# Designing a nanobody against a DUF4911 domain-containing protein

The target is a DUF4911 domain-containing protein from Saganbacteria, possibly a single domain of it.

Target sequence: MKNSIDYYIKVPAKDIHFWCPFFEAFEGMLVLRTPNPPEGEIGILHISVSPDFKEQFEGEVKKHGLEFTNI

Starting nanobody, numbered sequentially along the chain: QVQLQESGGGLVQTGGSLRLSCKASGRFTGLIIEAWSRQAPGKQREFVASIAWDDGSSYYSGSVKGRFTVSRDNAKETVYLQMNDLKPEDSAVYYCAAFDREPDDSEIEIKAYWGRGTQVTVSS

Backbone model:
């Protein structure tokens, strides 16, 4: 995805099984990756988002009480 | 190449039950999650339920929790969605999905495979 915006979100590792399909349902608007391997009880969602989807994506993150993190 | 095929959709009355099946064919690199999503006309596709490949743990959206159960039969390479106490707002095209990952240098890209969908219609 060209000109994508990279976001990092910490979530409980057990919740990755919810968040992966949740974000991937926005087909074509973002790409999801995870660190390899996961560390303990904390997972990282690395999401590359199309600029056209930026505001909607950030709204979804806020709506669900997720917070962006620094690498 | 992975292909997914849903079945088991149909018409049912409010309060009824249906069981959806999703059969996977092809070879996954590193399957991590299988899931169900749904899309009603004019609405965005939404998450319904997922099941982890490694330990079988499951997650549900708040709207279906307590009514729907996701399960997997490894021998048949089939994932199921048991839907009980169905409501008109459950009417949608239901899609199964598989989330596969392929390691690279420091991160894993998640590849999503989606089925073609099966219609569920709940009459009042």
């Amino acid at each position: 995805m060209k000109n994508s915006i990279d976001y990092y979100i910490k979530v409980p590792a057990k919740d990755i099984h919810f968040w992966c399909p949740f974000f991937e349902a926005f087909e074509g608007m973002l790409v999801l990756r995870t660190p390899n391997p996961p560390e303990g009880e904390i997972g990282i969602l690395h999401i590359s988002v199309s600029p056209d989807f930026k505001e909607q994506f950030e709204g979804e993150v806020k709506k669900h009480g997720l917070e962006f993190t620094n690498i | 190449q992975v292909q997914l095929q849903e079945s088991g959709g149909g018409l049912v009355q409010t309060g009824g039950s249906l069981r959806l099946s999703c059969k996977a064919s092809g070879r996954f690199t590193g399957l991590i999650i299988e899931a169900w999503s749904r899309q009603a006309p004019g609405k965005q596709r939404e998450f319904v339920a997922s099941i982890a490949w490694d330990d079988g743990s499951s997650y549900y959206s708040g709207s279906v929790k307590g009514r729907f159960t996701v399960s997997r039969d490894n021998a048949k390479e089939t994932v199921y969605l048991q839907m009980n106490d169905l409501k008109p707002e459950d009417s949608a095209v239901y899609y199964c999905a598989a989330f596969d990952r392929e390691p690279d240098d420091s991160e894993i890209e998640i590849k999503a495979y989606w089925g073609r969908g099966t219609q569920v219609t709940v009459s009042s």

All structures and binding outcomes here are computed predictions, and none comes from an assay.

## Trial 1

Q: The binder's Ser50 hydrogen-bonds to the backbone of target His17, and its Phe99 rests on target Pro21 and Glu24. Its Ile108 pairs backbones with target Thr34, and its Glu109 lies against target Val31. Claim: the S50L, F99I, I108V, E109M variant is predicted to bind better than the starting design. Agree or disagree?

A: Disagree; it is predicted to bind worse and cannot be placed reliably on the target. Leucine lacks serine's hydrogen-bonding hydroxyl, which may matter, but any of the edits could be responsible.

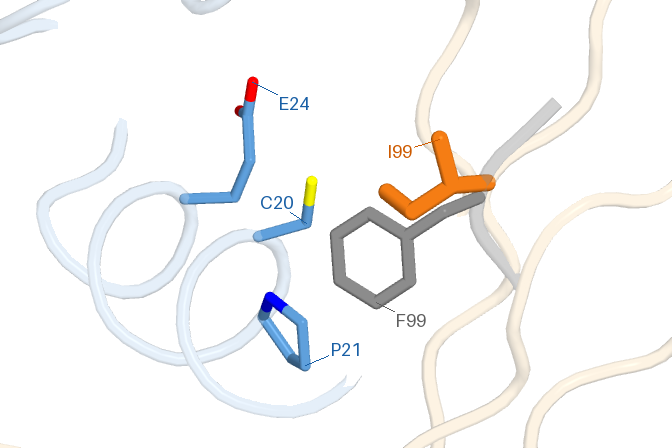
F99I, overlaid on the earlier pose near target Cys20, Pro21 and Glu24, with the old side chain gray, the new one orange and target residues blue. Dashes in these pictures mark polar contacts in a single prediction; the text follows the consensus of the predictions, so the two can differ.

## Trial 2

Q: The binder's Ser57 has no lasting contact, while its Glu107 lies against target Arg33 and hydrogen-bonds to target His46. With S57V, F99L, E107M and E109I, is predicted binding stronger or weaker?

A: Weaker, with no dependable pose. Replacing both glutamates with hydrophobic residues may suit the target's polar strand residues poorly, though no edit is tested alone.

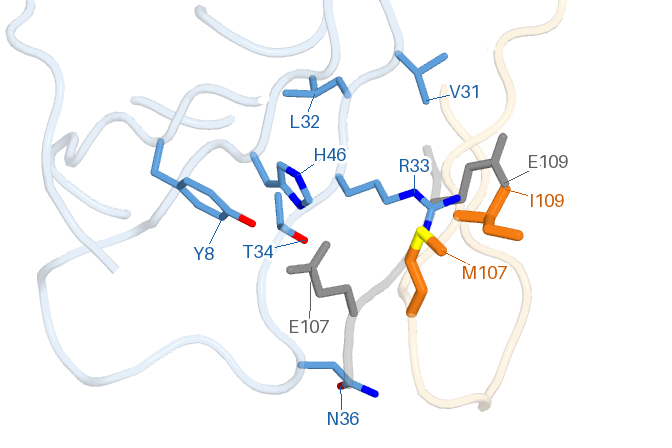
E107M and E109I, overlaid on the earlier pose near target Val31, Arg33 and His46.

## Trial 3

Q: In CDR1, the binder's Ile33 nestles against His17, Cys20 and Pro21 of the target helix. In CDR3, its Pro103 grazes target Asn36. What would you expect I33R and P103I to do to binding, if anything?

A: Probably weaken it, and the predicted pose becomes uncertain. A long, charged arginine seems ill suited to that largely nonpolar patch, although losing proline could also loosen CDR3.

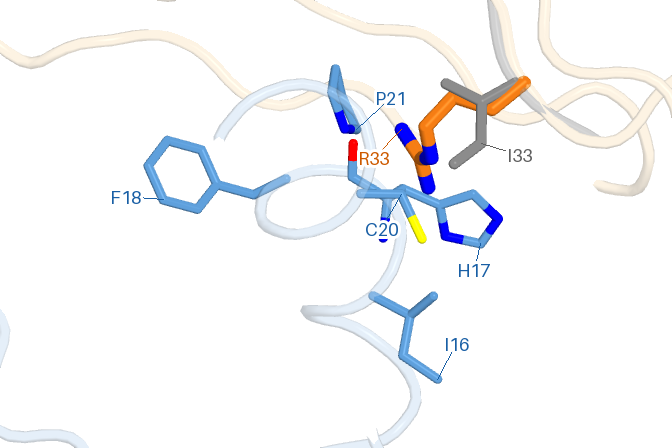
I33R, overlaid on the earlier pose near target His17, Cys20 and Pro21.

## Trial 4

Q: The binder's Asp54 brushes target His17, and its Ser106 pairs backbones with target Asn36. Would the D54E, S106R variant be a stronger or a weaker candidate?

A: Neither; predicted binding is equivalent. Binder Glu54 has no lasting contact and Arg106 only skims target Asn36, suggesting that the lost backbone bond is dispensable. The starting design stays.

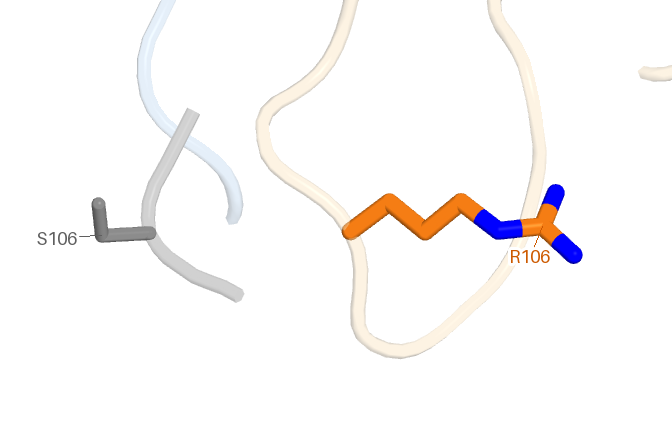
S106R, with the old binder overlaid on the new pose and no target residue close enough to draw.

## Trial 5

Q: The binder's Ala112, in CDR3, lightly touches Glu24 on the target helix. What happens to binding with A112M?

A: Predicted binding deteriorates, and no reliable pose emerges. This edit stands alone, so the cost belongs to it. There may be too little room for methionine, or it may disturb the shape of CDR3.

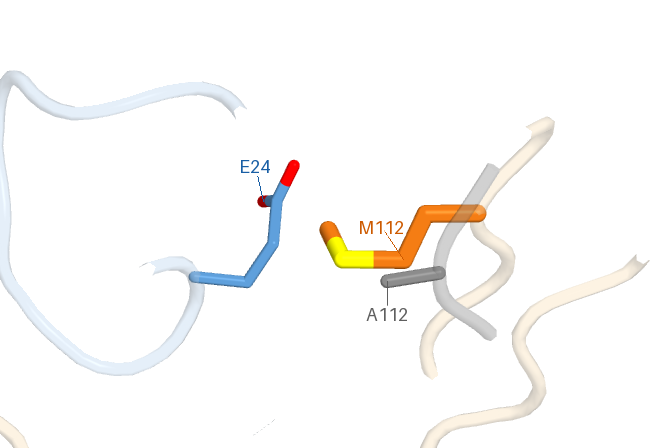
A112M beside target Glu24.

## Trial 6

Q: The binder's Ala35 sits against target Pro21. Its Tyr59, in CDR2, covers target His17 and Phe18 and hydrogen-bonds to the backbone of target Lys14. Might A35N and Y59D, together with S106G and E109P in CDR3, be expected to make binding poorer?

A: Yes, poorer binding is expected, and the placement is unclear. Aspartate has neither tyrosine's ring nor its reach, and asparagine brings a polar group to a nonpolar contact. Either could contribute, as could the CDR3 edits.

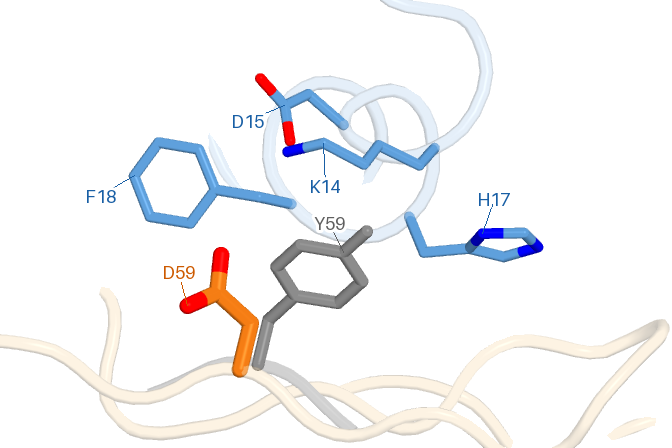
Y59D, overlaid on the earlier pose near target Lys14, His17 and Phe18.

## Trial 7

Q: The binder's Ile108 holds target Thr34 through a backbone hydrogen bond. Claim: the I108Y variant is predicted to bind better than the best design so far. Agree or disagree?

A: Agree, and by a large predicted margin. Tyr108 keeps the bond and reaches Asn36 and Pro37 in the target's loop, while binder Phe99 gains target Cys20. Some contacts disappear, including the hydrogen bond from binder Gln44 to target Gln56 and the backbone bond of binder Ser106. A side chain with a polar group may suit this loop better than isoleucine's pure hydrocarbon. I108Y is carried forward.

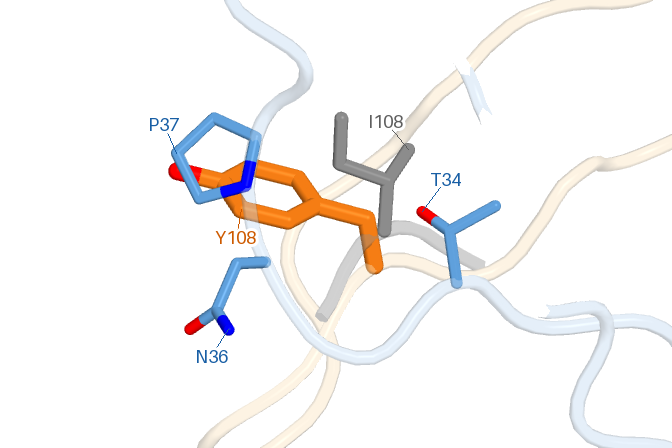
I108Y beside target Thr34, Asn36 and Pro37.

## Trial 8

Q: The binder's Arg101 now grazes target Thr34 and Pro38. Its Ile110 pairs backbones with target Leu32 and nestles among target Cys20, Leu32 and Thr34. With R101F, Y108H, E109P and I110L, is predicted binding stronger or weaker?

A: Weaker. The backbone pairing survives, binder Phe101 reaches target Cys20 and Pro35, and binder Arg45 gains a salt bridge to target Glu27. However, His108 gives up the loop contacts, and Leu110 shifts toward target Glu24. Binder Ile33 and Phe99 lose target Cys20, and binder Asp104 loses a salt bridge to target Arg33. These losses may outweigh the gains.

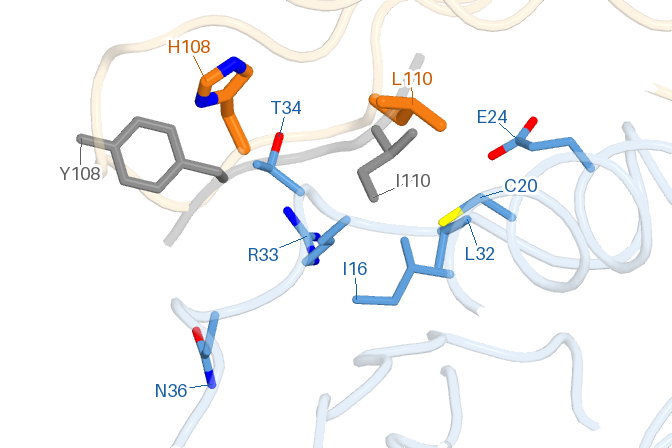
I110L and Y108H near target Cys20, Glu24, Leu32 and Thr34.

## Trial 9

Q: The binder's Ile33 and Phe99 both lean on the target helix around Cys20. Its Arg101 skims target Thr34, and its Asp104 forms the salt bridge to target Arg33. What would you expect from I33V, F99L, R101K and D104G?

A: Stronger predicted binding. Binder Val33 meets target His17 and Pro21, Leu99 keeps phenylalanine's partners, and Lys101 stays peripheral. Gly104 gives up its salt bridge, and binder Glu109 leaves target Val31.

In the framework, binder Gln44 bonds to target Gln56, Arg45 pairs with target Glu27, and Phe47 reaches target Phe22. Smaller hydrophobic side chains may let the helix settle closer, but no edit can take sole credit. All four are carried forward.

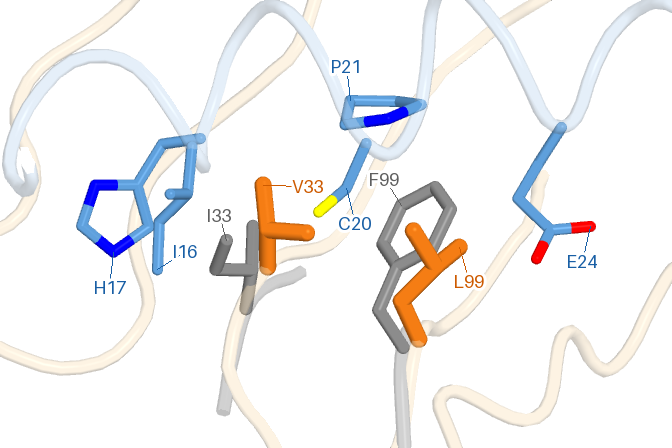
F99L and I33V near target His17, Cys20, Pro21 and Glu24.

## Trial 10

Q: The binder's Tyr108 lies against target Thr34 and Asn36, and its Glu109 brushes target Leu32 and Arg33. Would the Y108S, E109R variant be a stronger or a weaker candidate?

A: Neither; the predictions are about equal. Ser108 keeps the backbone bond and hydrogen-bonds to target Asn36, while Arg109 rests on target Val31. The ring seems replaceable, at least in this pairing. The best design so far stays.

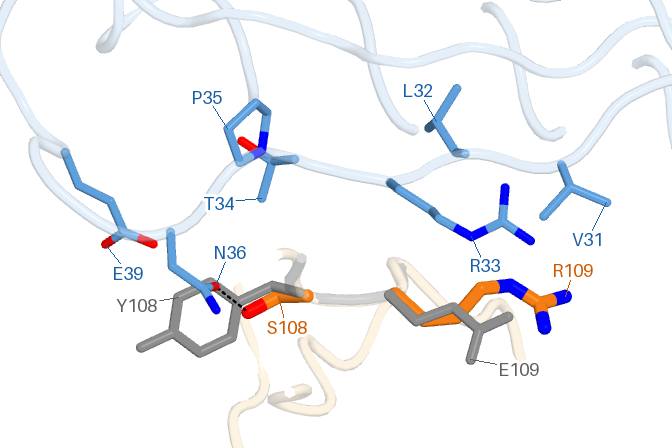
Y108S and E109R near target Val31, Thr34 and Asn36.

## Trial 11

Q: The binder's Ile32 skims target His17 and Cys20, and its Ala52 and Tyr59 both contact target His17. Its Ala112 sits against target Glu24. What happens with I32F, A52I, Y59R and A112E?

A: Predicted binding deteriorates sharply, with no trustworthy pose. Added bulk may crowd the helix, Arg59 brings positive charge near target Lys14, and Glu112 brings negative charge near target Glu24. These possible causes cannot be separated.

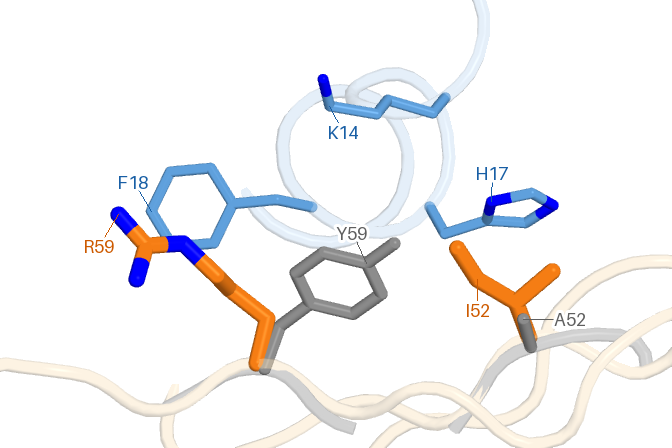
Y59R and A52I, overlaid on the earlier pose near target Lys14, His17 and Phe18.

## Trial 12

Q: The binder's Ile32, Tyr59 and Leu99 face the target helix. Its Glu107 lies along target Arg33, Thr34 and Pro35 and hydrogen-bonds to target His46. Might I32K, Y59D, L99F and E107F be expected to make binding poorer?

A: Yes, far poorer binding is expected, and the pose is unresolved. Phe99 was tolerated earlier, so suspicion falls more on the other edits, especially those removing the hydrogen-bonding side chains of Tyr59 and Glu107.

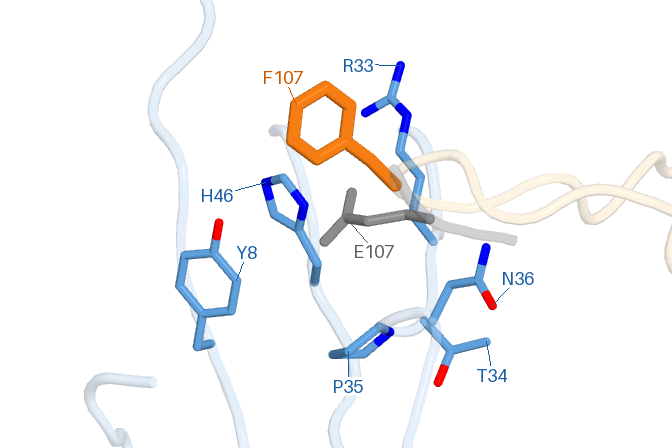
E107F, overlaid on the earlier pose near target Arg33, Thr34, Pro35 and His46.

## Trial 13

Q: The binder's Val33 contacts target His17 and Pro21, and its Glu107 bonds to target His46. Claim: the V33E, E107M variant is predicted to bind better than the best design so far. Agree or disagree?

A: Disagree; it is predicted to bind far worse, with no credible placement. One edit puts charge on a largely nonpolar patch and the other removes it from a polar one. Either mismatch might be enough.

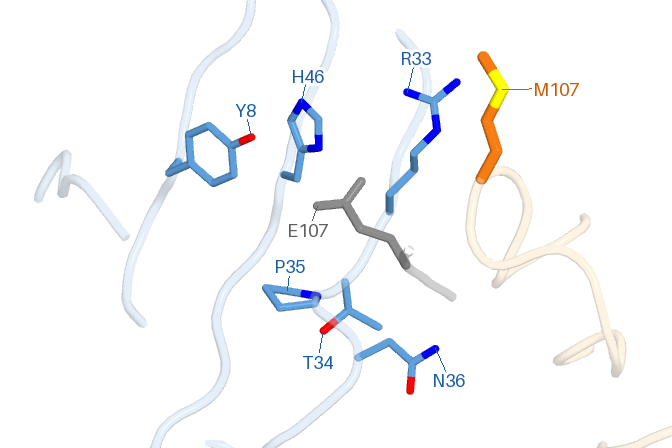
E107M, overlaid on the earlier pose near target Arg33, Thr34 and His46.

## Trial 14

Q: The binder's Gly30, in CDR1, has no lasting contact with the target. With G30N, is predicted binding stronger or weaker?

A: Neither; it is about equal. Asn30 also stays clear of the target, which probably explains the indifference. The edit is not kept.

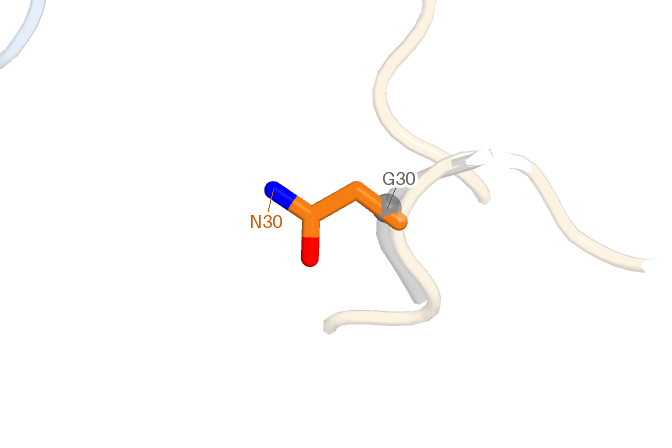
G30N, with no target residue close enough to draw.

## Trial 15

Q: The binder's Val33 faces the target helix, and its Gly104 and Ser106 brush target Asn36. Its Ile110 meets target Leu32 through both backbone and side chain. What would you expect from V33I, G104A, S106N and I110A?

A: Much weaker predicted binding, without a settled pose. Ile33 was tolerated before, and positions 104 and 106 touch only lightly. The likeliest cause is therefore I110A, which strips hydrophobic bulk from beside target Leu32, though it is not tested alone.

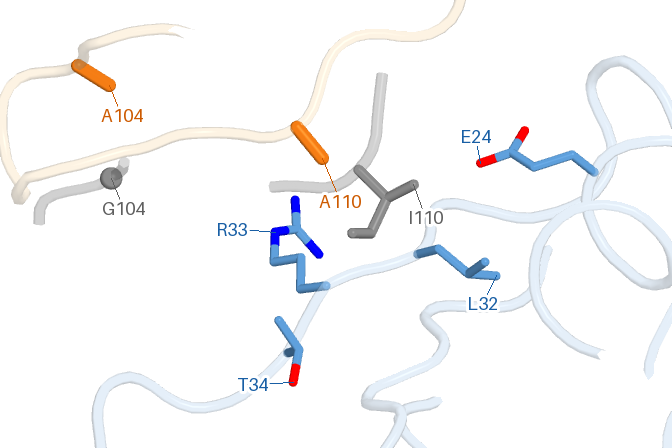
I110A and G104A, overlaid on the earlier pose near target Leu32, Arg33 and Thr34.

## Trial 16

Q: In CDR3, the binder's Glu102 has no lasting contact, and its Gly104 grazes target Asn36. Would the E102V, G104D variant be a stronger or a weaker candidate?

A: Stronger, the prediction suggests. The restored Asp104 again forms a salt bridge with target Arg33. Binder Ile110 gains target Cys20, while binder Glu107 slips off target Arg33. The charge pair is a plausible reason, though Val102, still out of contact, could help shape the loop. Both edits are carried forward.

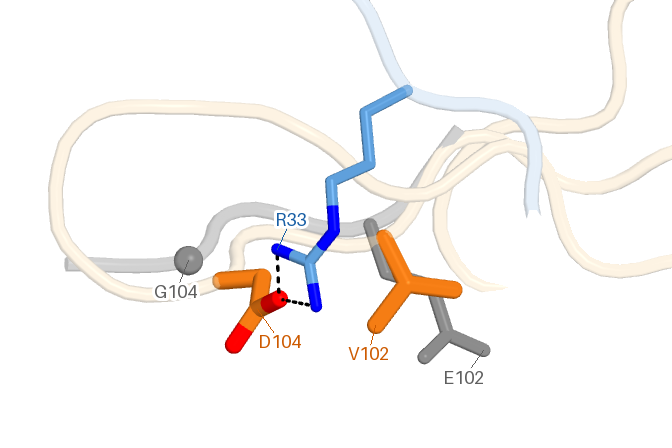
G104D and E102V, with target Arg33.

## Trial 17

Q: The binder's Lys101 skims target Thr34, and its Tyr108 lies against target Thr34 and Asn36. What happens with K101M and Y108T?

A: Predicted binding stays level. Met101 only brushes target Ile16 and Thr34. Thr108 keeps the backbone bond and rests on target Thr34, which binder Ile110 now also contacts. Again a small hydroxyl-bearing residue seems able to replace tyrosine. Neither edit is kept.

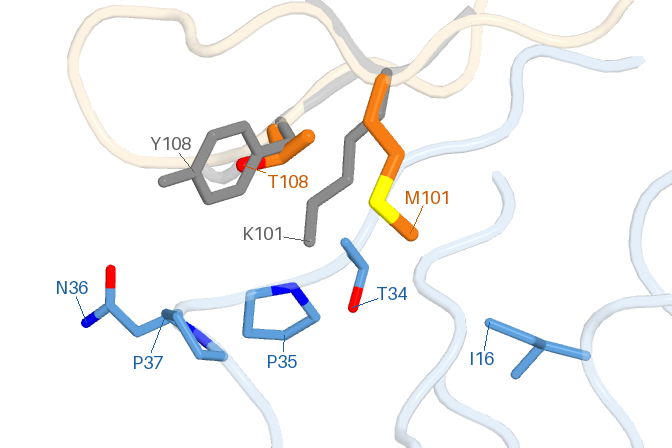
K101M and Y108T near target Ile16, Thr34 and Asn36.

## The final design

The best design overall comes from trial 16 and differs from the start by I33V, F99L, R101K, E102V and I108Y. It is predicted to bind far better than the start, with a confidently modelled interface.

Final sequence: QVQLQESGGGLVQTGGSLRLSCKASGRFTGLIVEAWSRQAPGKQREFVASIAWDDGSSYYSGSVKGRFTVSRDNAKETVYLQMNDLKPEDSAVYYCAALDKVPDDSEYEIKAYWGRGTQVTVSS

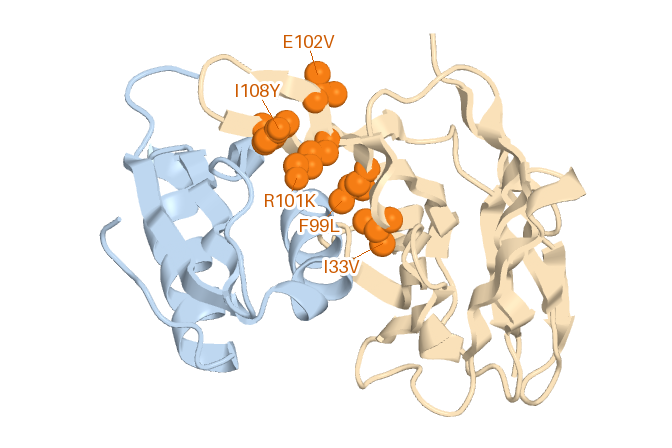
The final complex, with the target pale blue, the binder pale orange and side chains that differ from the start as orange spheres.

## What this target wants

Against the target helix from His17 to Ala25, the predictions favor compact, uncharged binder residues: Val33, Ala35, Ser50, Ala52, Leu99 and Ala112. The binder's aromatic Phe47, Tyr59 and Trp114 complete this face, and its Gln44 and Arg45 add polar links to target Gln56 and Glu27.

Along the target strand, the predictions favor CDR3 backbone pairing from binder positions 108 and 110 to target Thr34 and Leu32. Position 110 appears to need hydrophobic bulk, as isoleucine provides. Tyrosine at 108 gives the only isolated gain, although serine and threonine hold level alongside other edits. Acidic binder residues suit the neighboring patch, with Asp104 meeting target Arg33 and Glu107 meeting target His46.

The predictions argue against enlarging binder Ala112. They also disfavor charge at binder positions 33 and 59, hydrophobic replacements for Glu107 and trimming Ile110, though those warnings rest on combined edits.